# Nanobody variants against a bacterial peptidyl-prolyl cis-trans isomerase

The target is a bacterial peptidyl-prolyl cis-trans isomerase.

Target sequence: MTDSADQYSTLPSGIRYRDEVVGEGESPRPGQWVTVHYTGWLDDQGKPGRKFDSSRDRGDPFQFMIGMGQVISGWDIGVSTMKVGGRRILVLPPEHGYGARGAGGVIPPNATLIFDVELLGLG

Starting nanobody, numbered sequentially: EVQLVESGGGLVKPGGSLRLSCAASGFTFSPYHMAWFRQAPGKEREFVSAIKSDGMKVYADSVKGRFTISRDNAKNSLYLQMNSLRAEDTAVYYCAAAEAGPINYQLGRPYTYWGQGTLVTVSS

Predicted structure:
């Protein structure tokens, strides 16, 4: 069995996730600074397609204040239940990504997004 | 010390045009997302436009088709070309910068650096 659909959990929001590593640390609380590494792809038939962003390629972790709308809602929701040290694949429907507008010429309208997110720390 | 300095504001008649500039210093400009926000008297600050490090552009509905955002990474500069100006465009315009990430471009919270603003007045 190699079907990624059988390996994913689905949240009430429609966000799907799969933990590659379940962390041993605490989960973020709303309003807390979190530090992540991530890579994002457009969905291609359930698998990572075109890569559109990565903190690993820049060599600098990304920091944001969780639960405050600084990031797309799929991240505020999908990262909130991770634990420090965890690594999670998120599959975000468009309503929890960039929606019908997309994002410039890189994220098309109504795009499903796939992210690999590693929660490095809380701050 | 990071600085964002806006310029190019002034008084202009309805239907006119104006070009804003923002000069950045004190950080590596090219990997940052850049944005314009504005604040009219007595109102909350609102999103105008953003341009990602890779050149992707986002506009508020109220300015789409009239304003054009652009950047010149060699000059560490951000621009806003404003055409077909209306009285409701009167505001202080702010330049802002955020680290690359999947940010909500329309909110101020992702932006860590802000300029002092330049006043645009659209009046007969």
């Amino acid at each position: 069995m190699t079907d990624s659909a059988d390996q994913y959990s689905t949240l009430p929001s429609g966000i799907r996730y799969r933990d590659e590593v379940v962390g041993e640390g605490e989960s973020p609380r709303p309003g807390q600074w979190v530090t992540v590494h991530y890579t994002g792809w457009l969905d291609d038939q359930g698998k990572p397609g075109r890569k559109f962003d990565s903190s690993r390629d820049r060599g600098d972790p990304f920091q944001f204040m969780i639960g405050m709308g600084q990031v797309i809602s799929g991240w505020d929701i999908g990262v909130s239940t991770m634990k420090v040290g965890g690594r999670r694949i998120l599959v975000l429907p468009p309503e929890h990504g960039y929606g019908a507008r997309g994002a410039g010429g890189v994220i098309p309208p109504n795009a499903t997004l796939i992210f690999d997110v590693e929660l490095l720390g809380l701050g | 010390e990071v600085q964002l300095v806006e310029s190019g504001g002034g008084l202009v008649k309805p239907g006119g045009s104006l070009r804003l500039s923002c000069a950045a210093s004190g950080f590596t400009f090219s990997p940052y997302h850049m944005a314009w926000f504005r604040q009219a008297p007595g109102k909350e600050r609102e999103f105008v436009s953003a341009i990602k490090s890779d050149g992707m552009k986002v506009y508020a509905d109220s300015v789409k088709g009239r304003f054009t955002i652009s950047r010149d990474n060699a000059k560490n500069s951000l621009y806003l070309q404003m055409n077909s100006l209306r009285a409701e465009d009167t505001a202080v315009y702010y330049c802002a910068a955020a680290e690359a990430g999947p940010i909500n471009y329309q909110l101020g919270r992702p932006y860590t650096y802000w300029g002092q603003g330049t006043l645009v007045t659209v009046s007969s």

All structures and outcomes here are computed estimates, not measurements.

## 1. Position 102

The first variant puts serine in place of Pro102, a CDR3 residue nestled among the target's Tyr38, Phe62, Ile72, Trp75 and Phe115, with a backbone hydrogen bond to Ile72. It is predicted to bind far worse than the start, which remains the baseline. No reliable complex emerges, probably because a small polar side chain suits this hydrophobic pocket poorly.

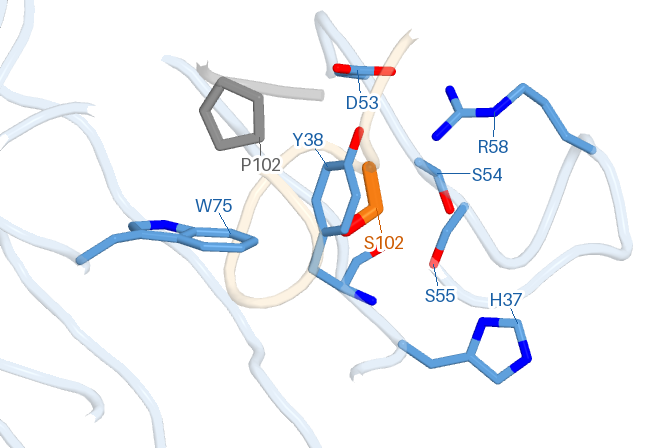
Serine (orange) in place of Pro102 (gray), overlaid on the baseline pose, with target residues including Tyr38 and Trp75 in blue. Each close-up shows one of several predicted models, with close polar atoms joined by dashes; the text goes by what most predictions agree on, which may be fewer bonds.

## 2. Position 110

Next comes tryptophan in place of Pro110, which rests against target Gln70 from CDR3. This is expected to hurt badly, and the binder cannot be placed with confidence. The indole may be too large for the space.

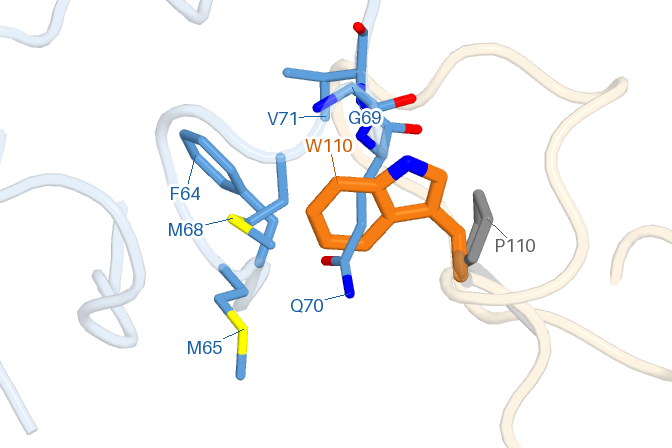
Tryptophan in place of Pro110, overlaid on the baseline pose near target Met68, Gly69 and Gln70.

## 3. Position 56

In CDR2, glycine goes in place of Met56, which lies against target Ala103 and Gly104. The variant is predicted to bind better and becomes the baseline. Gly56 only grazes target Gly104, so the benefit may come from relieved crowding or a freer backbone.

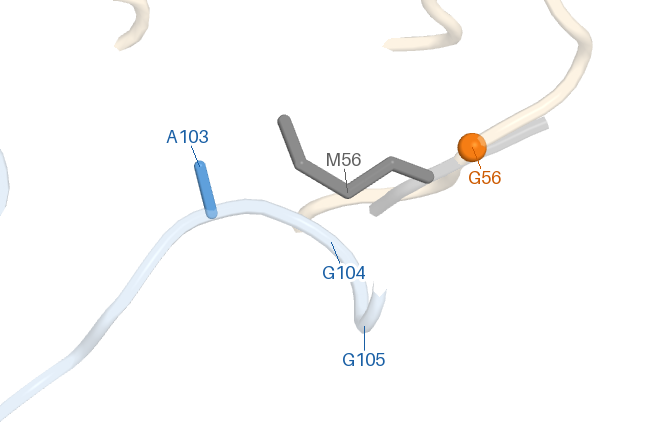
Glycine in place of Met56, beside target Ala103, Gly104 and Gly105.

## 4. Position 58

This variant has histidine in place of Val58, a CDR2 residue touching target Ala103. Predicted binding is about the same, so valine stays. Histidine keeps that contact and reaches target Gly104, hydrogen bonding to its backbone. The bond may merely repay the cost of displacing water.

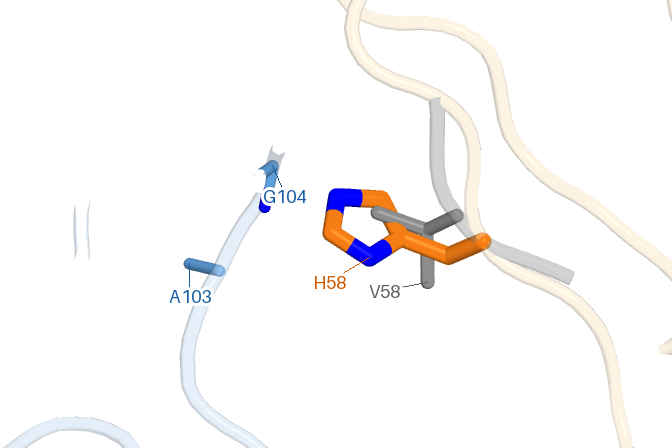
Histidine in place of Val58, beside target Ala103 and Gly104.

## 5. Positions 56, 58 and 104

Here leucine goes in place of Gly56, tryptophan in place of Val58 and glycine in place of Asn104. The first two sit by target Gly104 and Ala103, while Asn104 in CDR3 hydrogen bonds to the target backbone at Gly69, Gln70 and Val71.

The combination is predicted to bind far worse and is dropped. It yields no dependable pose. Losing the asparagine amide or crowding CDR2 could each be responsible.

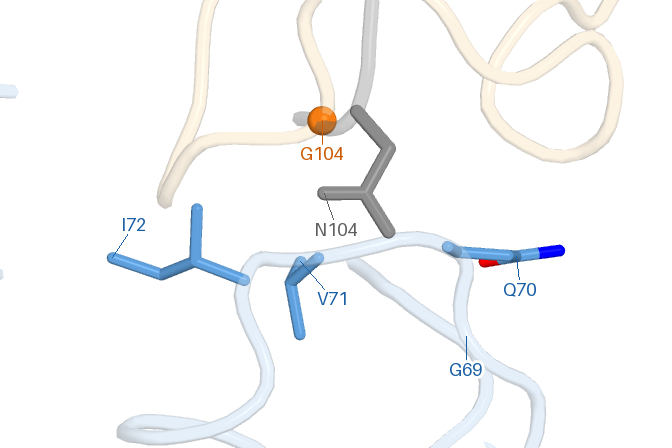
Glycine in place of Asn104, overlaid on the baseline pose beside target Gly69 through Ile72.

## 6. Positions 99, 109 and 110

CDR3 receives lysine in place of Glu99, serine in place of Arg109 and valine in place of Pro110. Glu99 contacts target Phe62 and bonds to the Gln63 backbone, Arg109 brushes target Met68 and Gln70, and Pro110 leans on that same glutamine.

Little change in binding is expected, and the baseline stands. Lys99 forms a salt bridge with target Asp60, while Val110 and, lightly, Ser109 meet target Gln70. Binder Asn104 loses its bond to target Val71, so gains and losses may cancel.

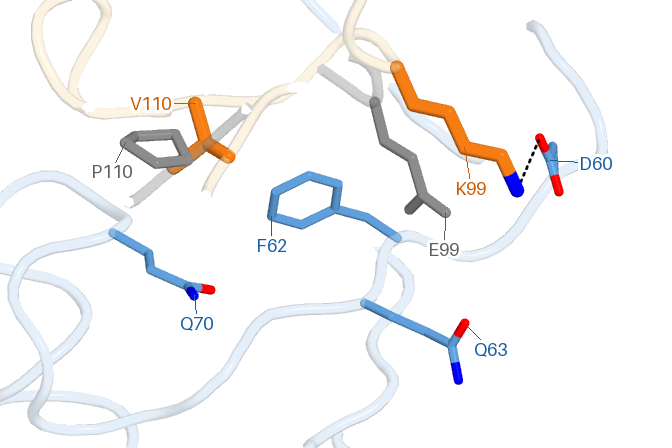
Lysine in place of Glu99 and valine in place of Pro110, with target Asp60, Phe62, Gln63 and Gln70.

## 7. Positions 52, 57 and 100

The mutations are phenylalanine in place of Lys52, glutamate in place of Lys57 and serine in place of Ala100. In CDR2, Lys52 skims target Ala103 and Val106, and Lys57 skims target Gly104. Ala100 in CDR3 sits against target Arg58.

Together they are expected to help, and all three carry forward. The binder's Phe52 settles on target Ala103 and Gly104, while Glu57 and Ser100 make only faint contact. Binder Tyr59 and Tyr105 pick up target Arg101, and binder Asn104 trades its bonds to target Gly69 and Val71 for packing against Val71. A flat ring may suit this small-residue loop, and removing lysines may ease repulsion from target Arg101, but neither effect is isolated.

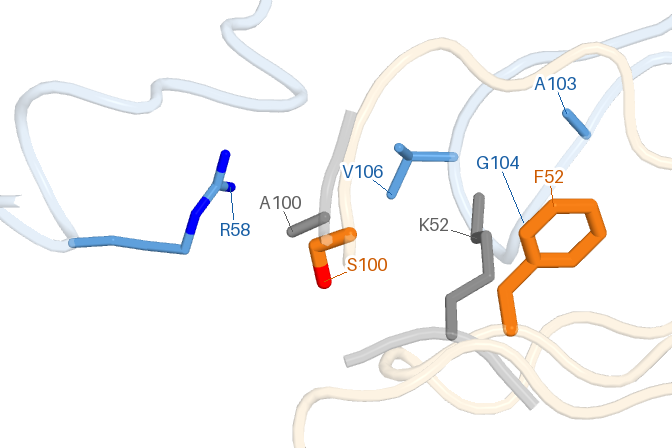
Serine in place of Ala100 and phenylalanine in place of Lys52, with target Arg58, Ala103, Gly104 and Val106.

## 8. Positions 58 and 99

This variant combines glutamate in place of Val58 with glutamine in place of Glu99. In the current baseline, Val58 lightly touches target Arg101 through Ala103, and Glu99 has no consistent partner.

The pair is predicted to bind better and joins the baseline. Glu58 hydrogen bonds to the backbone of target Gly104, and Gln99 to that of target Pro61 while lying against Phe62. Binder Ser100 and Asn104 gain bonds to target Arg58 and Gly69, respectively, though some contacts with target Arg101 lapse. Histidine also bonded to Gly104 without benefit, so charge may matter more: an acid arrives near target Arg101 and another leaves the vicinity of target Asp60.

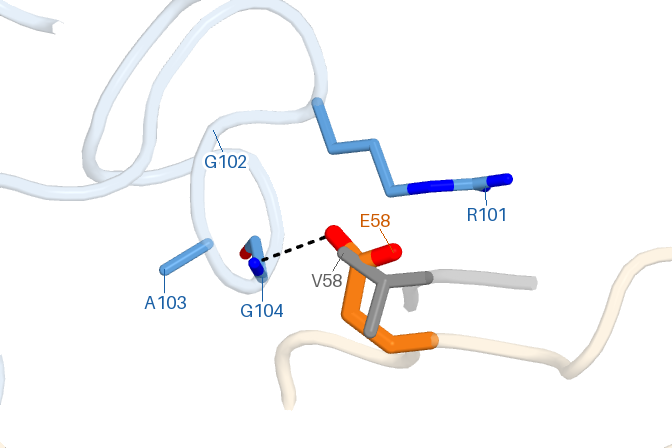
Glutamate in place of Val58, beside target Arg101 through Gly104.

## 9. Positions 101 and 105

CDR3 now takes arginine in place of Gly101 and leucine in place of Tyr105. Gly101 grazes target Tyr38, Asp53, Phe62 and Tyr98. Tyr105 rests on target Tyr98 and Ala103 and bonds to the Gly102 backbone.

These mutations are expected to hurt greatly and are not kept. With no trustworthy pose, the cause is uncertain: arginine may not fit the pocket entrance, and leucine lacks tyrosine's ring and hydroxyl.

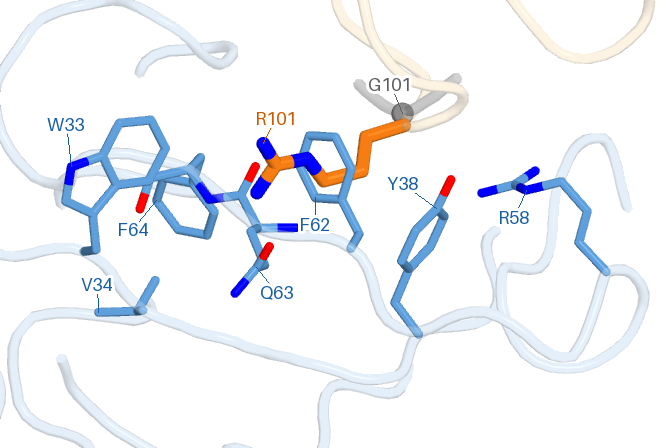
Arginine in place of Gly101, overlaid on the baseline pose near target Tyr38, Arg58 and Phe62.

## 10. Positions 99, 100 and 109

Tyrosine goes in place of Gln99, tryptophan in place of Ser100 and methionine in place of Arg109. The outgoing residues all hydrogen bond to the target: Gln99 to Pro61, Ser100 to Arg58, and Arg109 to Met68 and Gln70.

Predicted binding is far worse, leaving the baseline unchanged. No convincing arrangement is found, perhaps because two large aromatics keep CDR3 from seating.

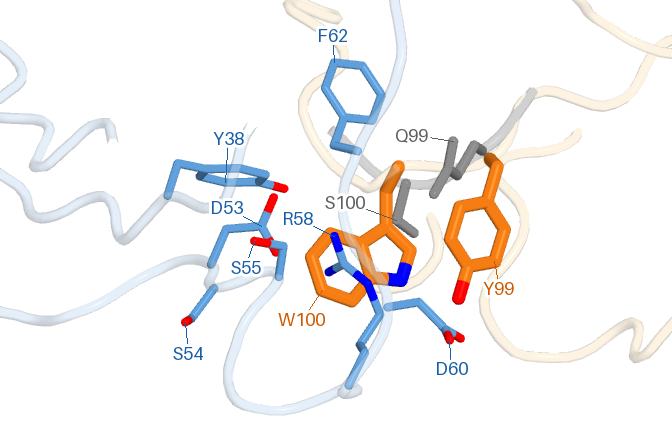
Tryptophan in place of Ser100 and tyrosine in place of Gln99, overlaid on the baseline pose near target Arg58, Asp60 and Phe62.

## 11. Positions 59 and 107

This pairing puts phenylalanine in place of Tyr59 in CDR2 and glycine in place of Leu107 in CDR3. The originals just brush target Arg101 and Gly69, respectively.

The variant is predicted to bind far worse and is set aside. It has no reliable pose, which such light contacts do not explain. Either residue might support the binder's own loop structure.

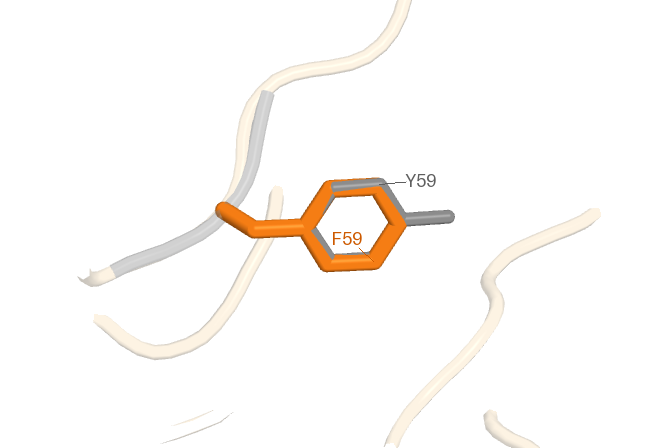
Phenylalanine in place of Tyr59, overlaid on the baseline pose, with no target residue near enough to draw.

## 12. Positions 101 and 102

Here serine stands in place of Gly101 and glycine in place of Pro102, residues that respectively border and fill the target's aromatic pocket. The change is expected to hurt severely, so the baseline holds. The bound arrangement is unresolved. Glycine would plausibly empty the pocket and loosen the loop, and serine may add crowding.

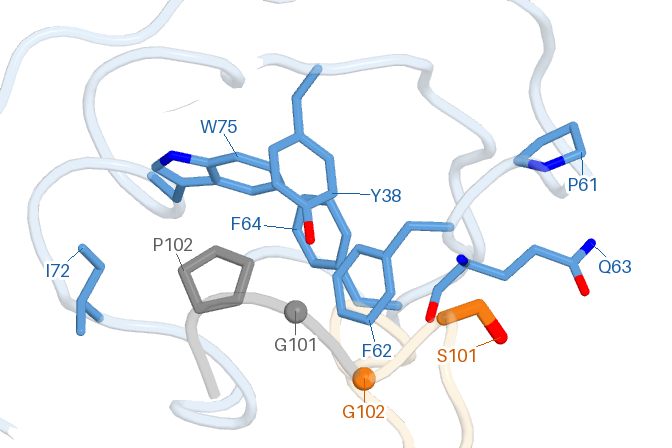
Glycine in place of Pro102 and serine in place of Gly101, overlaid on the baseline pose near target Tyr38, Phe62, Ile72 and Trp75.

## 13. Position 31

CDR1 gets asparagine in place of Pro31, which makes glancing contact with target Arg58. This variant is predicted to bind better and becomes the baseline. Asn31 lies more fully against that arginine, possibly because a polar, less constrained residue adapts better to it.

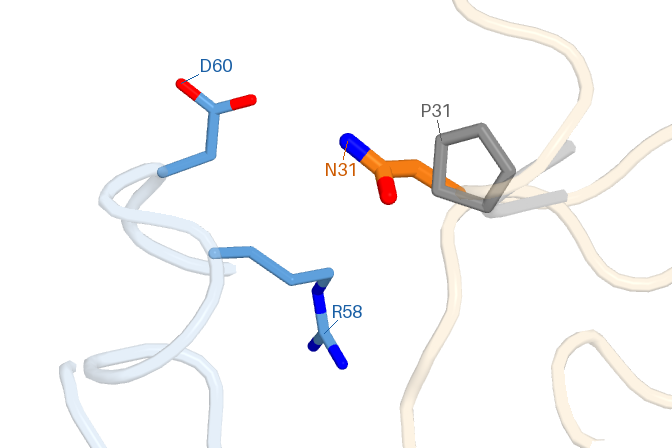
Asparagine in place of Pro31, near target Arg58 and Asp60.

## 14. Position 102

This time isoleucine goes in place of Pro102, in the pocket lined by target Tyr38, Phe62, Ile72, Trp75 and Phe115. Much worse binding is predicted, and proline stays. Isoleucine still occupies the pocket and keeps the backbone bond, but exchanges target Phe62 for Tyr98, while binder Asn31 loses its packing against target Arg58. Hydrophobicity alone seems insufficient, and proline's ring shape and rigidity probably matter.

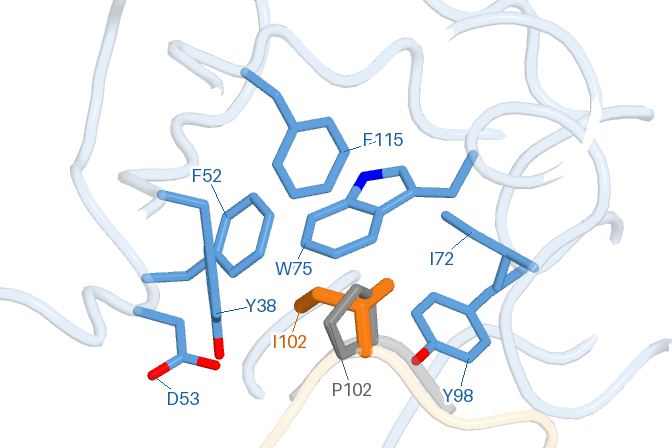
Isoleucine in place of Pro102, among target Tyr38, Ile72, Trp75, Tyr98 and Phe115.

## 15. Position 110

With glycine in place of Pro110, the binder gives up the ring that rests on target Gln70. The expected effect is roughly neutral, and the baseline is retained. Gly110 hardly reaches that glutamine, but binder Ser100 gains a hydrogen bond to target Arg58 and binder Arg109 meets target Gly69. The ring appears dispensable here.

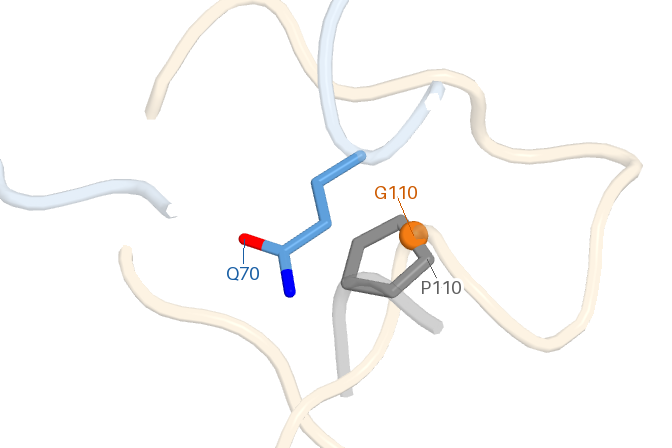
Glycine in place of Pro110, beside target Gln70.

## 16. Positions 54, 57 and 105

This variant has glycine in place of Asp54, threonine in place of Glu57 and glycine in place of Tyr105. In CDR2, Asp54 skims target Phe52 and Val106, and Glu57 skims target Gly104. Tyr105 contacts target Tyr98, Arg101 and Ala103 and bonds to Gly102.

It is predicted to bind worse and is not adopted. Neither glycine holds a steady contact, while Thr57 still skims the target. Binder Phe52 loses its packing against target Ala103, and framework Asp61 loses its salt bridge to target Arg101, although binder Lys64's like charge also moves away. The missing tyrosine is a likely cause, but is not tested alone.

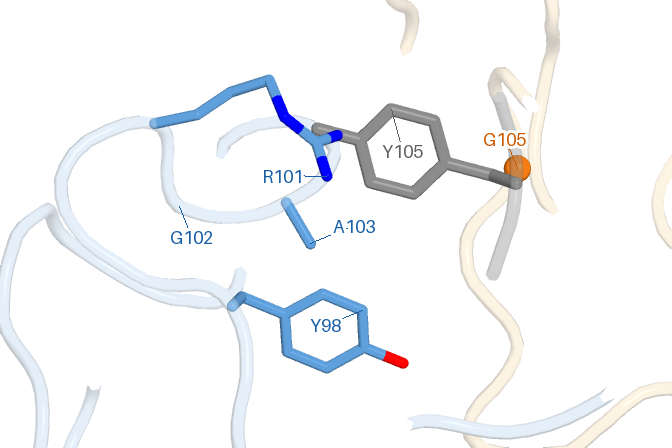
Glycine in place of Tyr105, with target Tyr98, Arg101, Gly102 and Ala103.

## The resulting design

Variant 13 is the best overall and is predicted to bind far better than the start. It carries Asn31, Phe52, Gly56, Glu57, Glu58, Gln99 and Ser100, and its modelled interface is confident.

Final sequence: EVQLVESGGGLVKPGGSLRLSCAASGFTFSNYHMAWFRQAPGKEREFVSAIFSDGGEEYADSVKGRFTISRDNAKNSLYLQMNSLRAEDTAVYYCAAAQSGPINYQLGRPYTYWGQGTLVTVSS

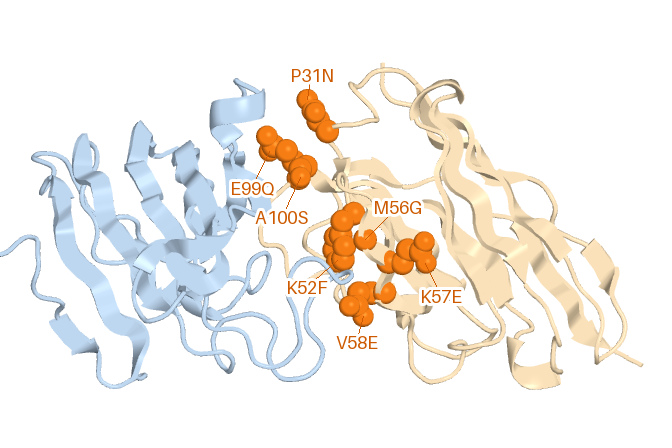
The final complex, with the target pale blue, the binder pale orange and side chains that differ from the start as orange spheres.

## What this target wants

Above all, the predictions favor proline at binder position 102, seated in the aromatic pocket. Around it they favor small residues at 100 and 101, Gln99 and Asn104 bonding to the target backbone, and Tyr105 against target Tyr98, though these preferences rest on combined mutations.

Along the target's Arg101 to Gly104 loop, they favor glycine at binder position 56. With less certain individual credit, they also favor an aromatic at 52 and acids at 58 and 61, both of which form salt bridges with target Arg101 in the final model. Binder Asn31 is preferred beside target Arg58.

The predictions argue against replacing binder Pro102, even with another hydrophobic residue, and against tryptophan at the otherwise tolerant position 110. They also disfavor combinations that add bulk at 100 or 101, or strip the side chains from 104, 105 or 107.